The target is a LuxR family transcriptional regulator from Chloroflexota: MNEKIHLLIADDHRVVREGLKAFIAPTPGFEIVGEASNGAEAVDLASRLKPDVILLDLMMPGMDGIEATQQIRQNNPNARVVIITSFMEEDRVIHAVKAGAAGYLLKDSSPLEIENAIREVVKGGSAFPSRIASILVKEINRPQEKPKDKIPLTEREIEILKLIARGYSNQQIADELFLSVWTVRTYVSTVLEKLAVENRTLATLYALREGLVKLEP

The starting design is a 70-residue minibinder: MSLEERLLRRERDFRAVVREAVEEEDDADDDDDDDDAAERRRLFARELPWAVALFVYQVLREIEEARRRQ

Computed backbone of the complex, before any changes:
Amino acid sequence: MNEKIHLLIADDHRVVREGLKAFIAPTPGFEIVGEASNGAEAVDLASRLKPDVILLDLMMPGMDGIEATQQIRQNNPNARVVIITSFMEEDRVIHAVKAGAAGYLLKDSSPLEIENAIREVVKGGSAFPSRIASILVKEINRPQEKPKDKIPLTEREIEILKLIARGYSNQQIADELFLSVWTVRTYVSTVLEKLAVENRTLATLYALREGLVKLEP
Amino acid sequence: MSLEERLLRRERDFRAVVREAVEEEDDADDDDDDDDAAERRRLFARELPWAVALFVYQVLREIEEARRRQ
Repeated sequence: MNEKIHLLIADDHRVVREGLKAFIAPTPGFEIVGEASNGAEAVDLASRLKPDVILLDLMMPGMDGIEATQQIRQNNPNARVVIITSFMEEDRVIHAVKAGAAGYLLKDSSPLEIENAIREVVKGGSAFPSRIASILVKEINRPQEKPKDKIPLTEREIEILKLIARGYSNQQIADELFLSVWTVRTYVSTVLEKLAVENRTLATLYALREGLVKLEP
Repeated sequence: MSLEERLLRRERDFRAVVREAVEEEDDADDDDDDDDAAERRRLFARELPWAVALFVYQVLREIEEARRRQ
């Protein structure tokens, strides 16, 4: 059985797509199932091909990568979008995460960093390098109004949330709590729903803001 | 086909992609009344070396893997 990670690559510059393909295609465990040159094409291909991970540029003509992320995630809440771009502007990072991105990489990332990010998000984790993580930490500490309609988490759900916030994959949570991965997926889905957040990264930000876990320096 | 022949063909093909990308960017300079277009050209100039580095990395990795099989 071939259990390769199926990848979609979206960037409006052909040379970028070819450079990524040259590295990714021969990497063991990866398979490129499509490529897109704009956001609308990325949304269409993601819907039809249902890749495990979408590598998505922010700056594409027409529909940009944030809007494409939103639509991909609306069509498939399990889609794992990793933004790869030259931009590190705080507003774009925050908007991409709020749109549901599972990772955010810069176009100075090493091939190893790219490979590790893909494998991490497939496991249900997040891929944010330290420069991007710093932006997210600042957003956590920004004063803001409390959401009015949050549903309380049970003790078990808080345990799940704390492990999510510490970066545990679903398998690692299952191992830690002596549960099946199947059961953990159900808990994670419930926690995301109760917090009204789109992904694990936003759940992590919630946990940090509420003081349930602390960032390691 | 030998490893050397495969790598030479891939390098030639990738170099053609790079040449085409550079030529397309030169043609787009005539449309630079738009600040967004100028920004996109600056981004391309930064992104091209990165794309080349990804290609070179993979070629070097394949050479190393072939040496380890011997």

The site centres on the target helix running from Arg14 to Phe23, along with nearby loops around Ser86 and Lys107 and a helix beginning near Pro111. The binder meets it with two helices, the second making most of the contacts. Every structure and binding effect described here is computed rather than measured. Each mutant is made from the running best, initially the starting design, and compared with it.

Does W50Q/A51Y leave the binder's predicted affinity intact?

Prediction: No, affinity drops. In the binder's second helix, Trp50 lies against target Leu20, Ile84 and Ile114, and Ala51 touches target Val15. The mutant cannot be placed reliably on the target. Glutamine may be too polar for that pocket, or tyrosine too bulky for alanine's place. Neither is kept.

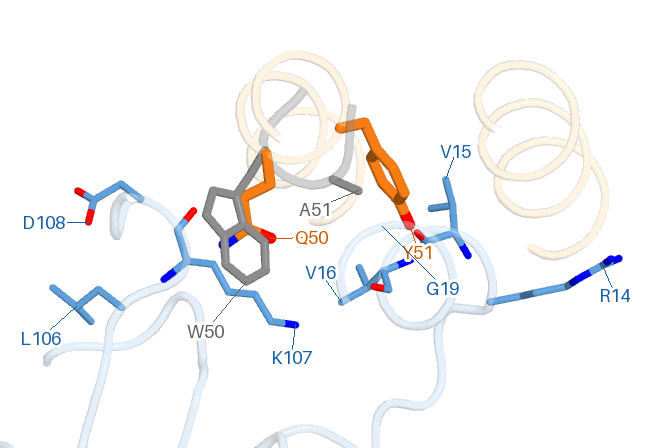
W50Q/A51Y overlaid on the earlier pose near target Val15 and Lys107, with old side chains gray, new ones orange and target residues blue. The close-ups each come from a single predicted structure, whose polar contacts are dashed; the text follows the consensus of the predictions, so the two can differ.

If E47D/R61Y were made, would modelled binding suffer?

Prediction: Yes, binding would suffer. Binder Glu47 and Arg61 form salt bridges with target Lys107 and Glu115, respectively. The mutant has no dependable pose and is dropped. Tyrosine cannot replace arginine's charge, but this pair alone does not separate the two mutations.

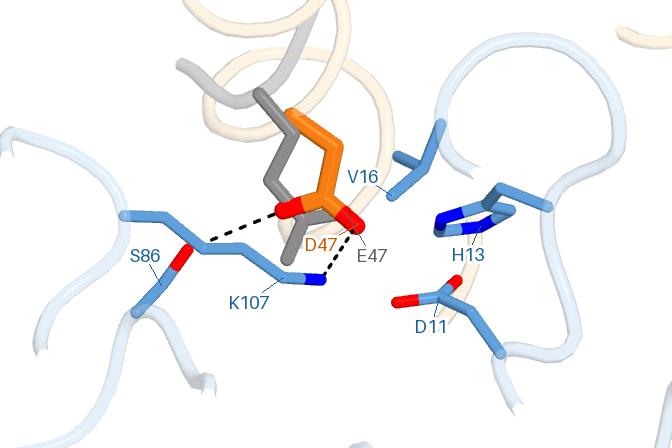
E47D beside target His13, Ser86 and Lys107.

Does E47D/Y57F impair predicted binding to the target?

Prediction: No, it improves binding, and the mutant becomes the running best. Binder Asp47 keeps the salt bridge to target Lys107 and the hydrogen bonds to His13 and Ser86. The shorter acid remains near target Asp11 but is no longer close to target Asp57, which may ease repulsion. Binder Phe57 stays on target Pro111 and trades Phe23 for Leu112, while binder Leu43 shifts from target Phe87 to Met59. Either mutation could supply the gain, and R61Y now looks the likelier cause of the previous loss.

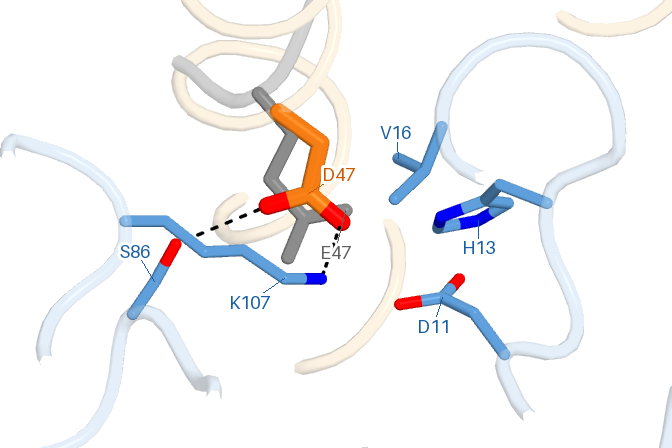
E47D among target Asp11, His13, Ser86 and Lys107.

Does L43I leave the computed affinity intact?

Prediction: No, affinity actually increases, and L43I is carried forward. In the binder's second helix, Leu43 touches target Met59 and Ser86, whereas Ile43 touches Met59 and Phe87. Branching closer to the backbone may fit this hydrophobic patch better.

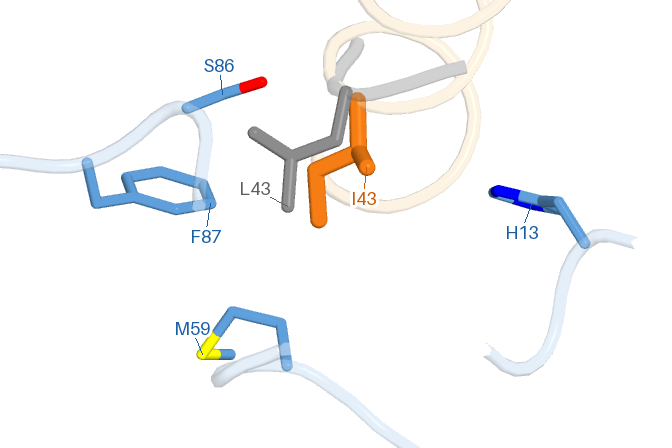
L43I with target Met59, Ser86 and Phe87.

If V18F/E39D were made, would predicted binding suffer?

Prediction: Yes, it would suffer greatly. Binder Val18 only grazes target Val15, as binder Glu39 does target Phe87. No reliable complex emerges, and the pair is discarded. Such marginal contacts do not explain so large a loss.

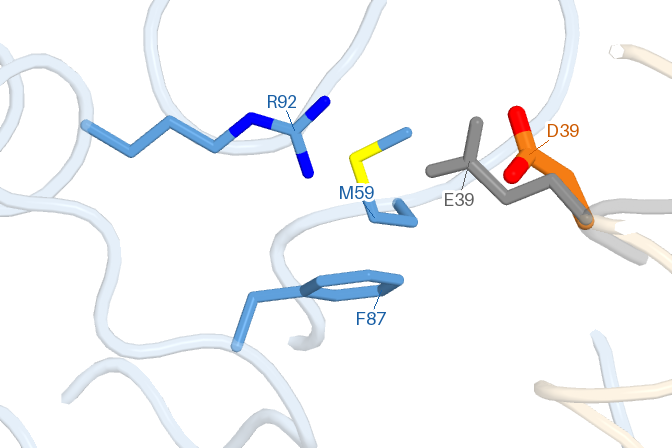
E39D overlaid on the earlier pose near target Met59, Phe87 and Arg92.

Does D13F impair modelled binding?

Prediction: Yes, binding is severely impaired. Asp13, in the binder's first helix, has no lasting contact with the target, yet the mutant finds no clear placement. The contacts offer no reason, and the running best stands.

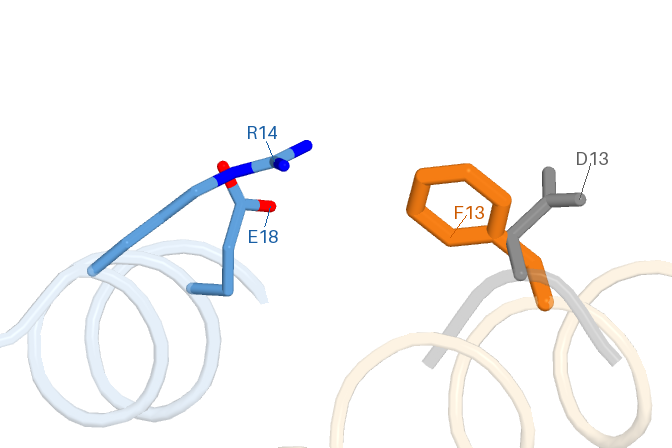
D13F overlaid on the earlier pose near target Arg14 and Glu18.

Does E20N leave the expected affinity intact?

Prediction: No, affinity drops steeply. Glu20, in the binder's first helix, forms a salt bridge with target Arg14. Asparagine is shorter and neutral, and the mutant lacks a trustworthy pose. Because the mutation comes alone, it suggests that this charge pair matters. The binder keeps Glu20.

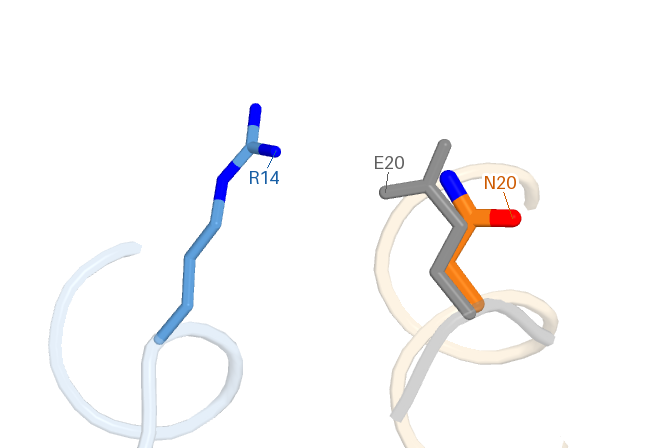
E20N beside target Arg14.

If L48G/F55R/F57L were made, would computed binding suffer?

Prediction: Yes, badly, and the mutant is set aside. Along the binder's second helix, Leu48 rests on target Val15, Phe55 on target Ala22, and Phe57 on target Pro111 and Leu112. The mutant's position is uncertain. Glycine may loosen the helix, arginine may suit the nonpolar surface poorly, and leucine may cover less than a ring, but the effects cannot be separated.

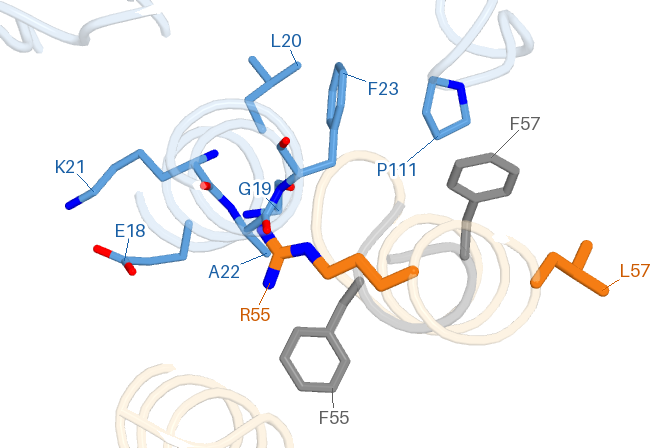
F55R/F57L overlaid on the earlier pose near target Ala22, Phe23 and Pro111.

Does R41L impair predicted binding?

Prediction: Yes, binding is greatly impaired, so the arginine stays. Binder Arg41 sits in the second helix without consistently touching the target, and the mutant yields no convincing complex. The interface contacts leave this unexplained.

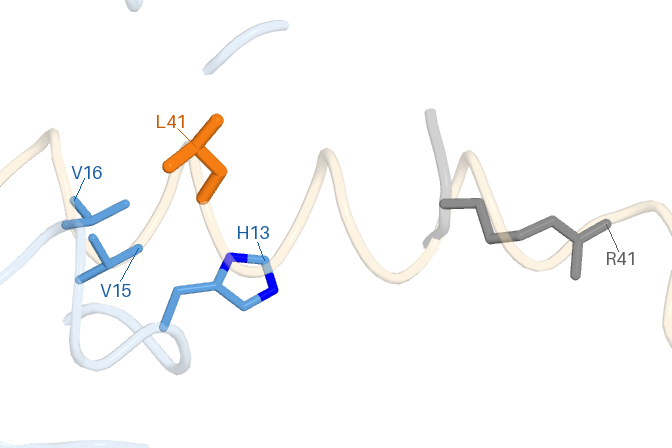
R41L overlaid on the earlier pose, with target His13, Val15 and Val16.

Does R10W/I43H/F44M leave the modelled affinity intact?

Prediction: No, affinity falls sharply. Binder Arg10 hydrogen-bonds to the backbone of target Ala22, binder Ile43 meets target Met59 and Phe87, and binder Phe44 leans on target His13. The mutant has no reliable pose and is dropped. Polar histidine may suit the hydrophobic patch poorly, though any of the three mutations could be responsible.

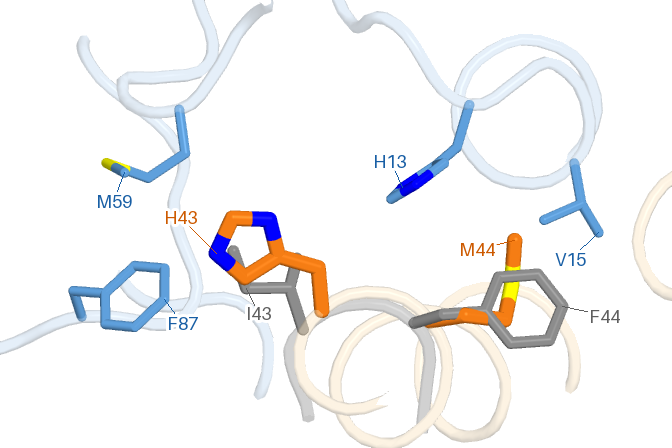
I43H/F44M with target His13, Met59 and Phe87.

If F57Y/Q58K were made, would expected binding suffer?

Prediction: Yes, it would suffer heavily, and neither mutation is kept. Binder Phe57 covers target Pro111 and Leu112, while binder Gln58 lies against target Ala22, Phe23 and Pro26. The mutant cannot be positioned with confidence. Since the starting design accommodates Tyr57, suspicion falls more on lysine, which would bring a charge to a nonpolar surface.

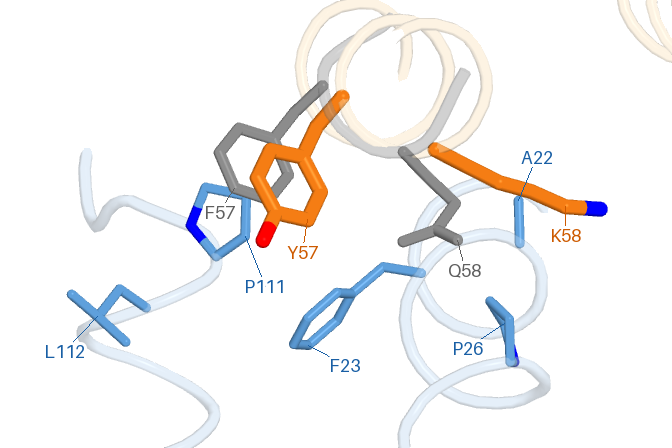
F57Y/Q58K with target Phe23, Pro26, Pro111 and Leu112.

Does E20Y/A21I/R46L/L54I impair computed binding?

Prediction: Yes, by a wide margin. The mutations remove binder Glu20, the partner of target Arg14, and binder Arg46, which hydrogen-bonds to the backbone of target Ser86. They also enlarge binder Ala21 against target Val15 and reshape binder Leu54 against target Gly19, Leu20, Phe23 and Pro111. No clear pose results. The loss agrees with E20N but cannot be assigned to one position, and the running best is unchanged.

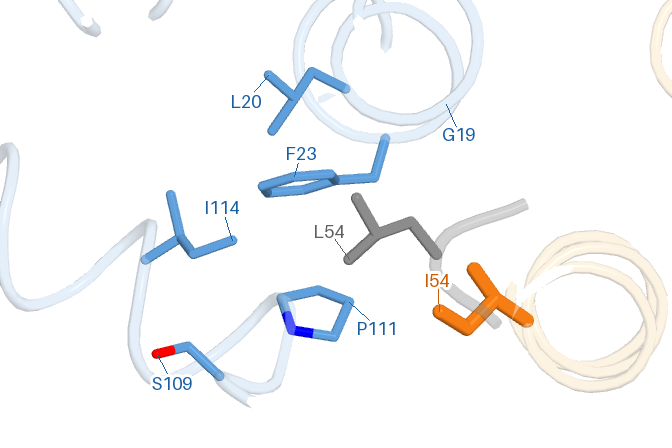
L54I overlaid on the earlier pose near target Gly19, Leu20, Phe23 and Pro111.

Does D13F/D32G/W50F/A53R leave the predicted affinity intact?

Prediction: No, affinity actually rises, and all four mutations enter the running best. Binder Phe50 keeps tryptophan's contacts with target Val16, Leu20, Ile84, Lys107 and Ile114, giving up Asp108 and a hydrogen bond to the Ser109 backbone. Two binder positions join the interface: Phe13 touches target Glu18, and Arg53 hydrogen-bonds to the backbone of target Lys107. Gly32, in the binder's loop, makes no stable contact.

Elsewhere, binder Asp47 gains packing against target His13 and binder Phe57 against target Phe23, while binder Arg10 and Gln58 let go of target Ala22. No single mutation can take the credit. D13F fares very poorly alone, so its effect apparently depends on its company.

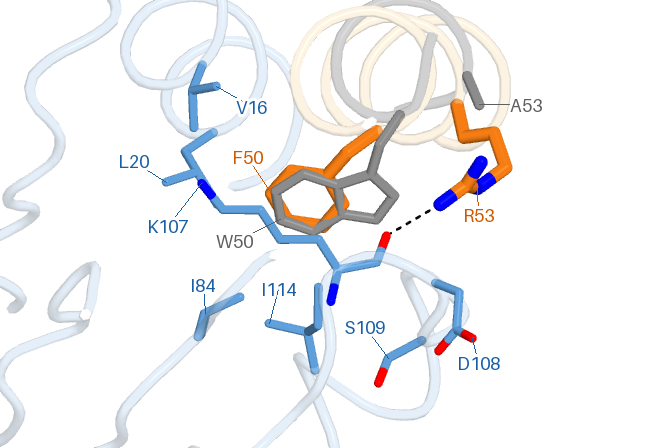
W50F/A53R with target Leu20, Ile84, Lys107 and Ile114.

If E39L/R46L/F50E/R53N were made, would modelled binding suffer?

Prediction: Yes, severely, and the mutant is discarded. Binder Glu39 only brushes target Met59, but binder Arg46 lies on target Ser86 and Phe87, binder Phe50 fills the hydrophobic pocket, and binder Arg53 holds the target's Lys107 backbone. No dependable complex emerges. The cost of burying glutamate in that pocket is a plausible cause, though it is not tested alone.

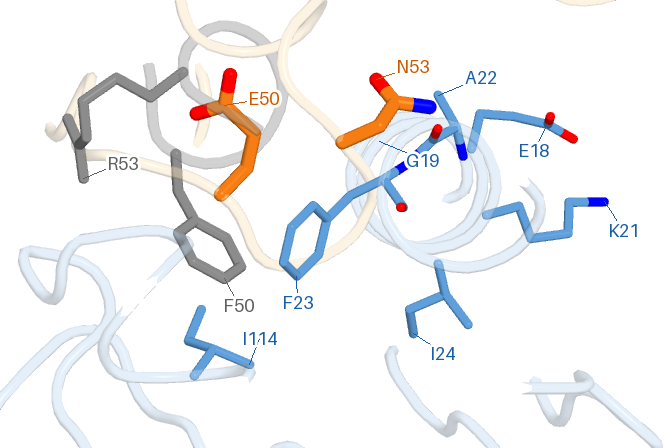
F50E/R53N overlaid on the earlier pose, with target Gly19, Phe23 and Ile114.

Does V22I/P49D/E64A impair expected binding?

Prediction: No, it improves binding, and all three mutations are carried forward. None of these helical binder positions steadily touches the target before or after. Binder Arg53, however, gains contact with target Asp108 and a hydrogen bond to the Ser109 backbone, while binder Leu48 leaves target Val15. The benefit may be indirect, through a small shift in how the helix sits.

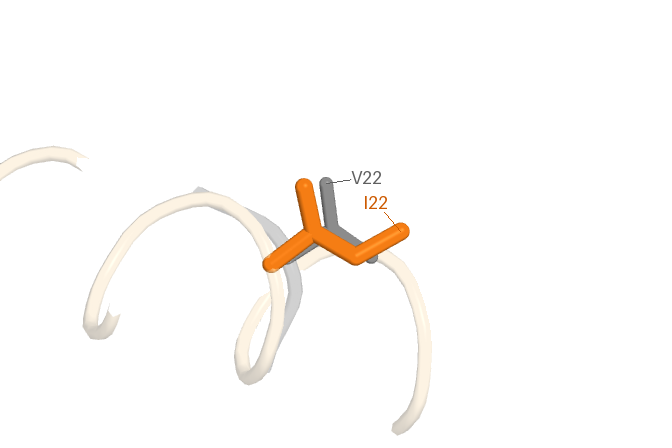
V22I, with no target residue close enough to draw.

Does D34G/D35E/A38R leave the computed affinity intact?

Prediction: Yes, affinity is about the same, and the running best is retained. These positions lie early in the binder's second helix and make no persistent target contact in either form, which fits the lack of effect.

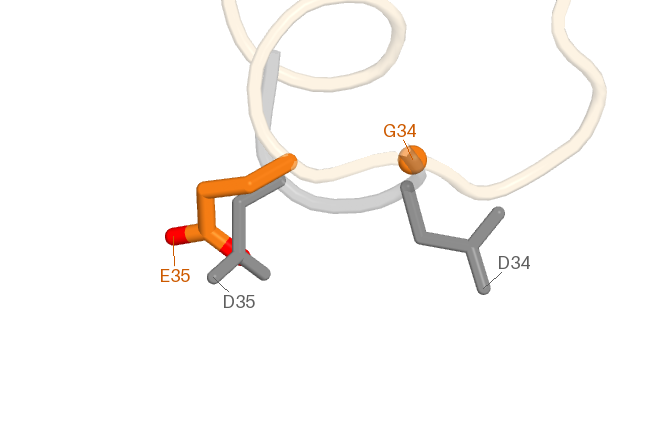
D34G/D35E, with no target residue close enough to draw.

The best design overall carries D13F/V22I/D32G/L43I/E47D/P49D/W50F/A53R/Y57F/E64A and is predicted to bind far better than the start: MSLEERLLRRERFFRAVVREAIEEEDDADDDGDDDDAAERRRIFARDLDFAVRLFVFQVLREIAEARRRQ

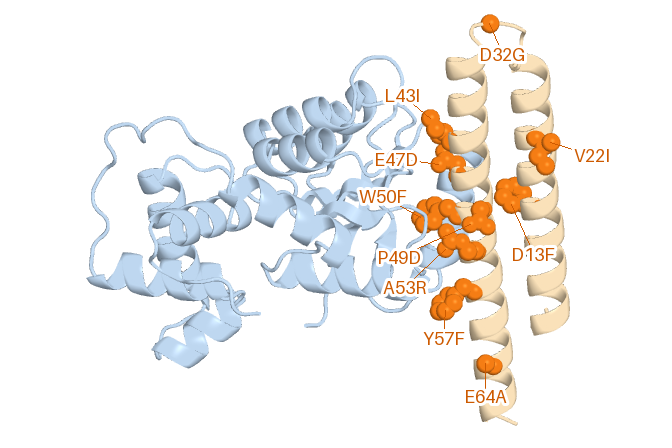
The final complex, with the target pale blue, the binder pale orange and side chains that differ from the start as orange spheres.

The predictions favor a binder whose second helix presents a hydrophobic face: isoleucine at 43 against target Phe87, an aromatic ring at 50 among target Leu20, Ile84 and Ile114, and Leu54 and Phe57 against target Phe23 and Pro111. The binder's first helix adds Phe13, Phe14, Val17 and Ala21 along target Val15, Glu18 and Gly19.

Around that face, they favor acids at binder positions 20 and 47, paired with target Arg14 and Lys107. Arginines at binder positions 46 and 53 reach the target's loop backbones, and another at 61 pairs with target Glu115.

They argue against losing the acid at binder position 20 and, less certainly because the mutations come in groups, against polar replacements at 43, 50 or 55, lysine at 58 or tyrosine at 61. Positions with no target contact also need care, since R41L alone greatly weakens predicted binding.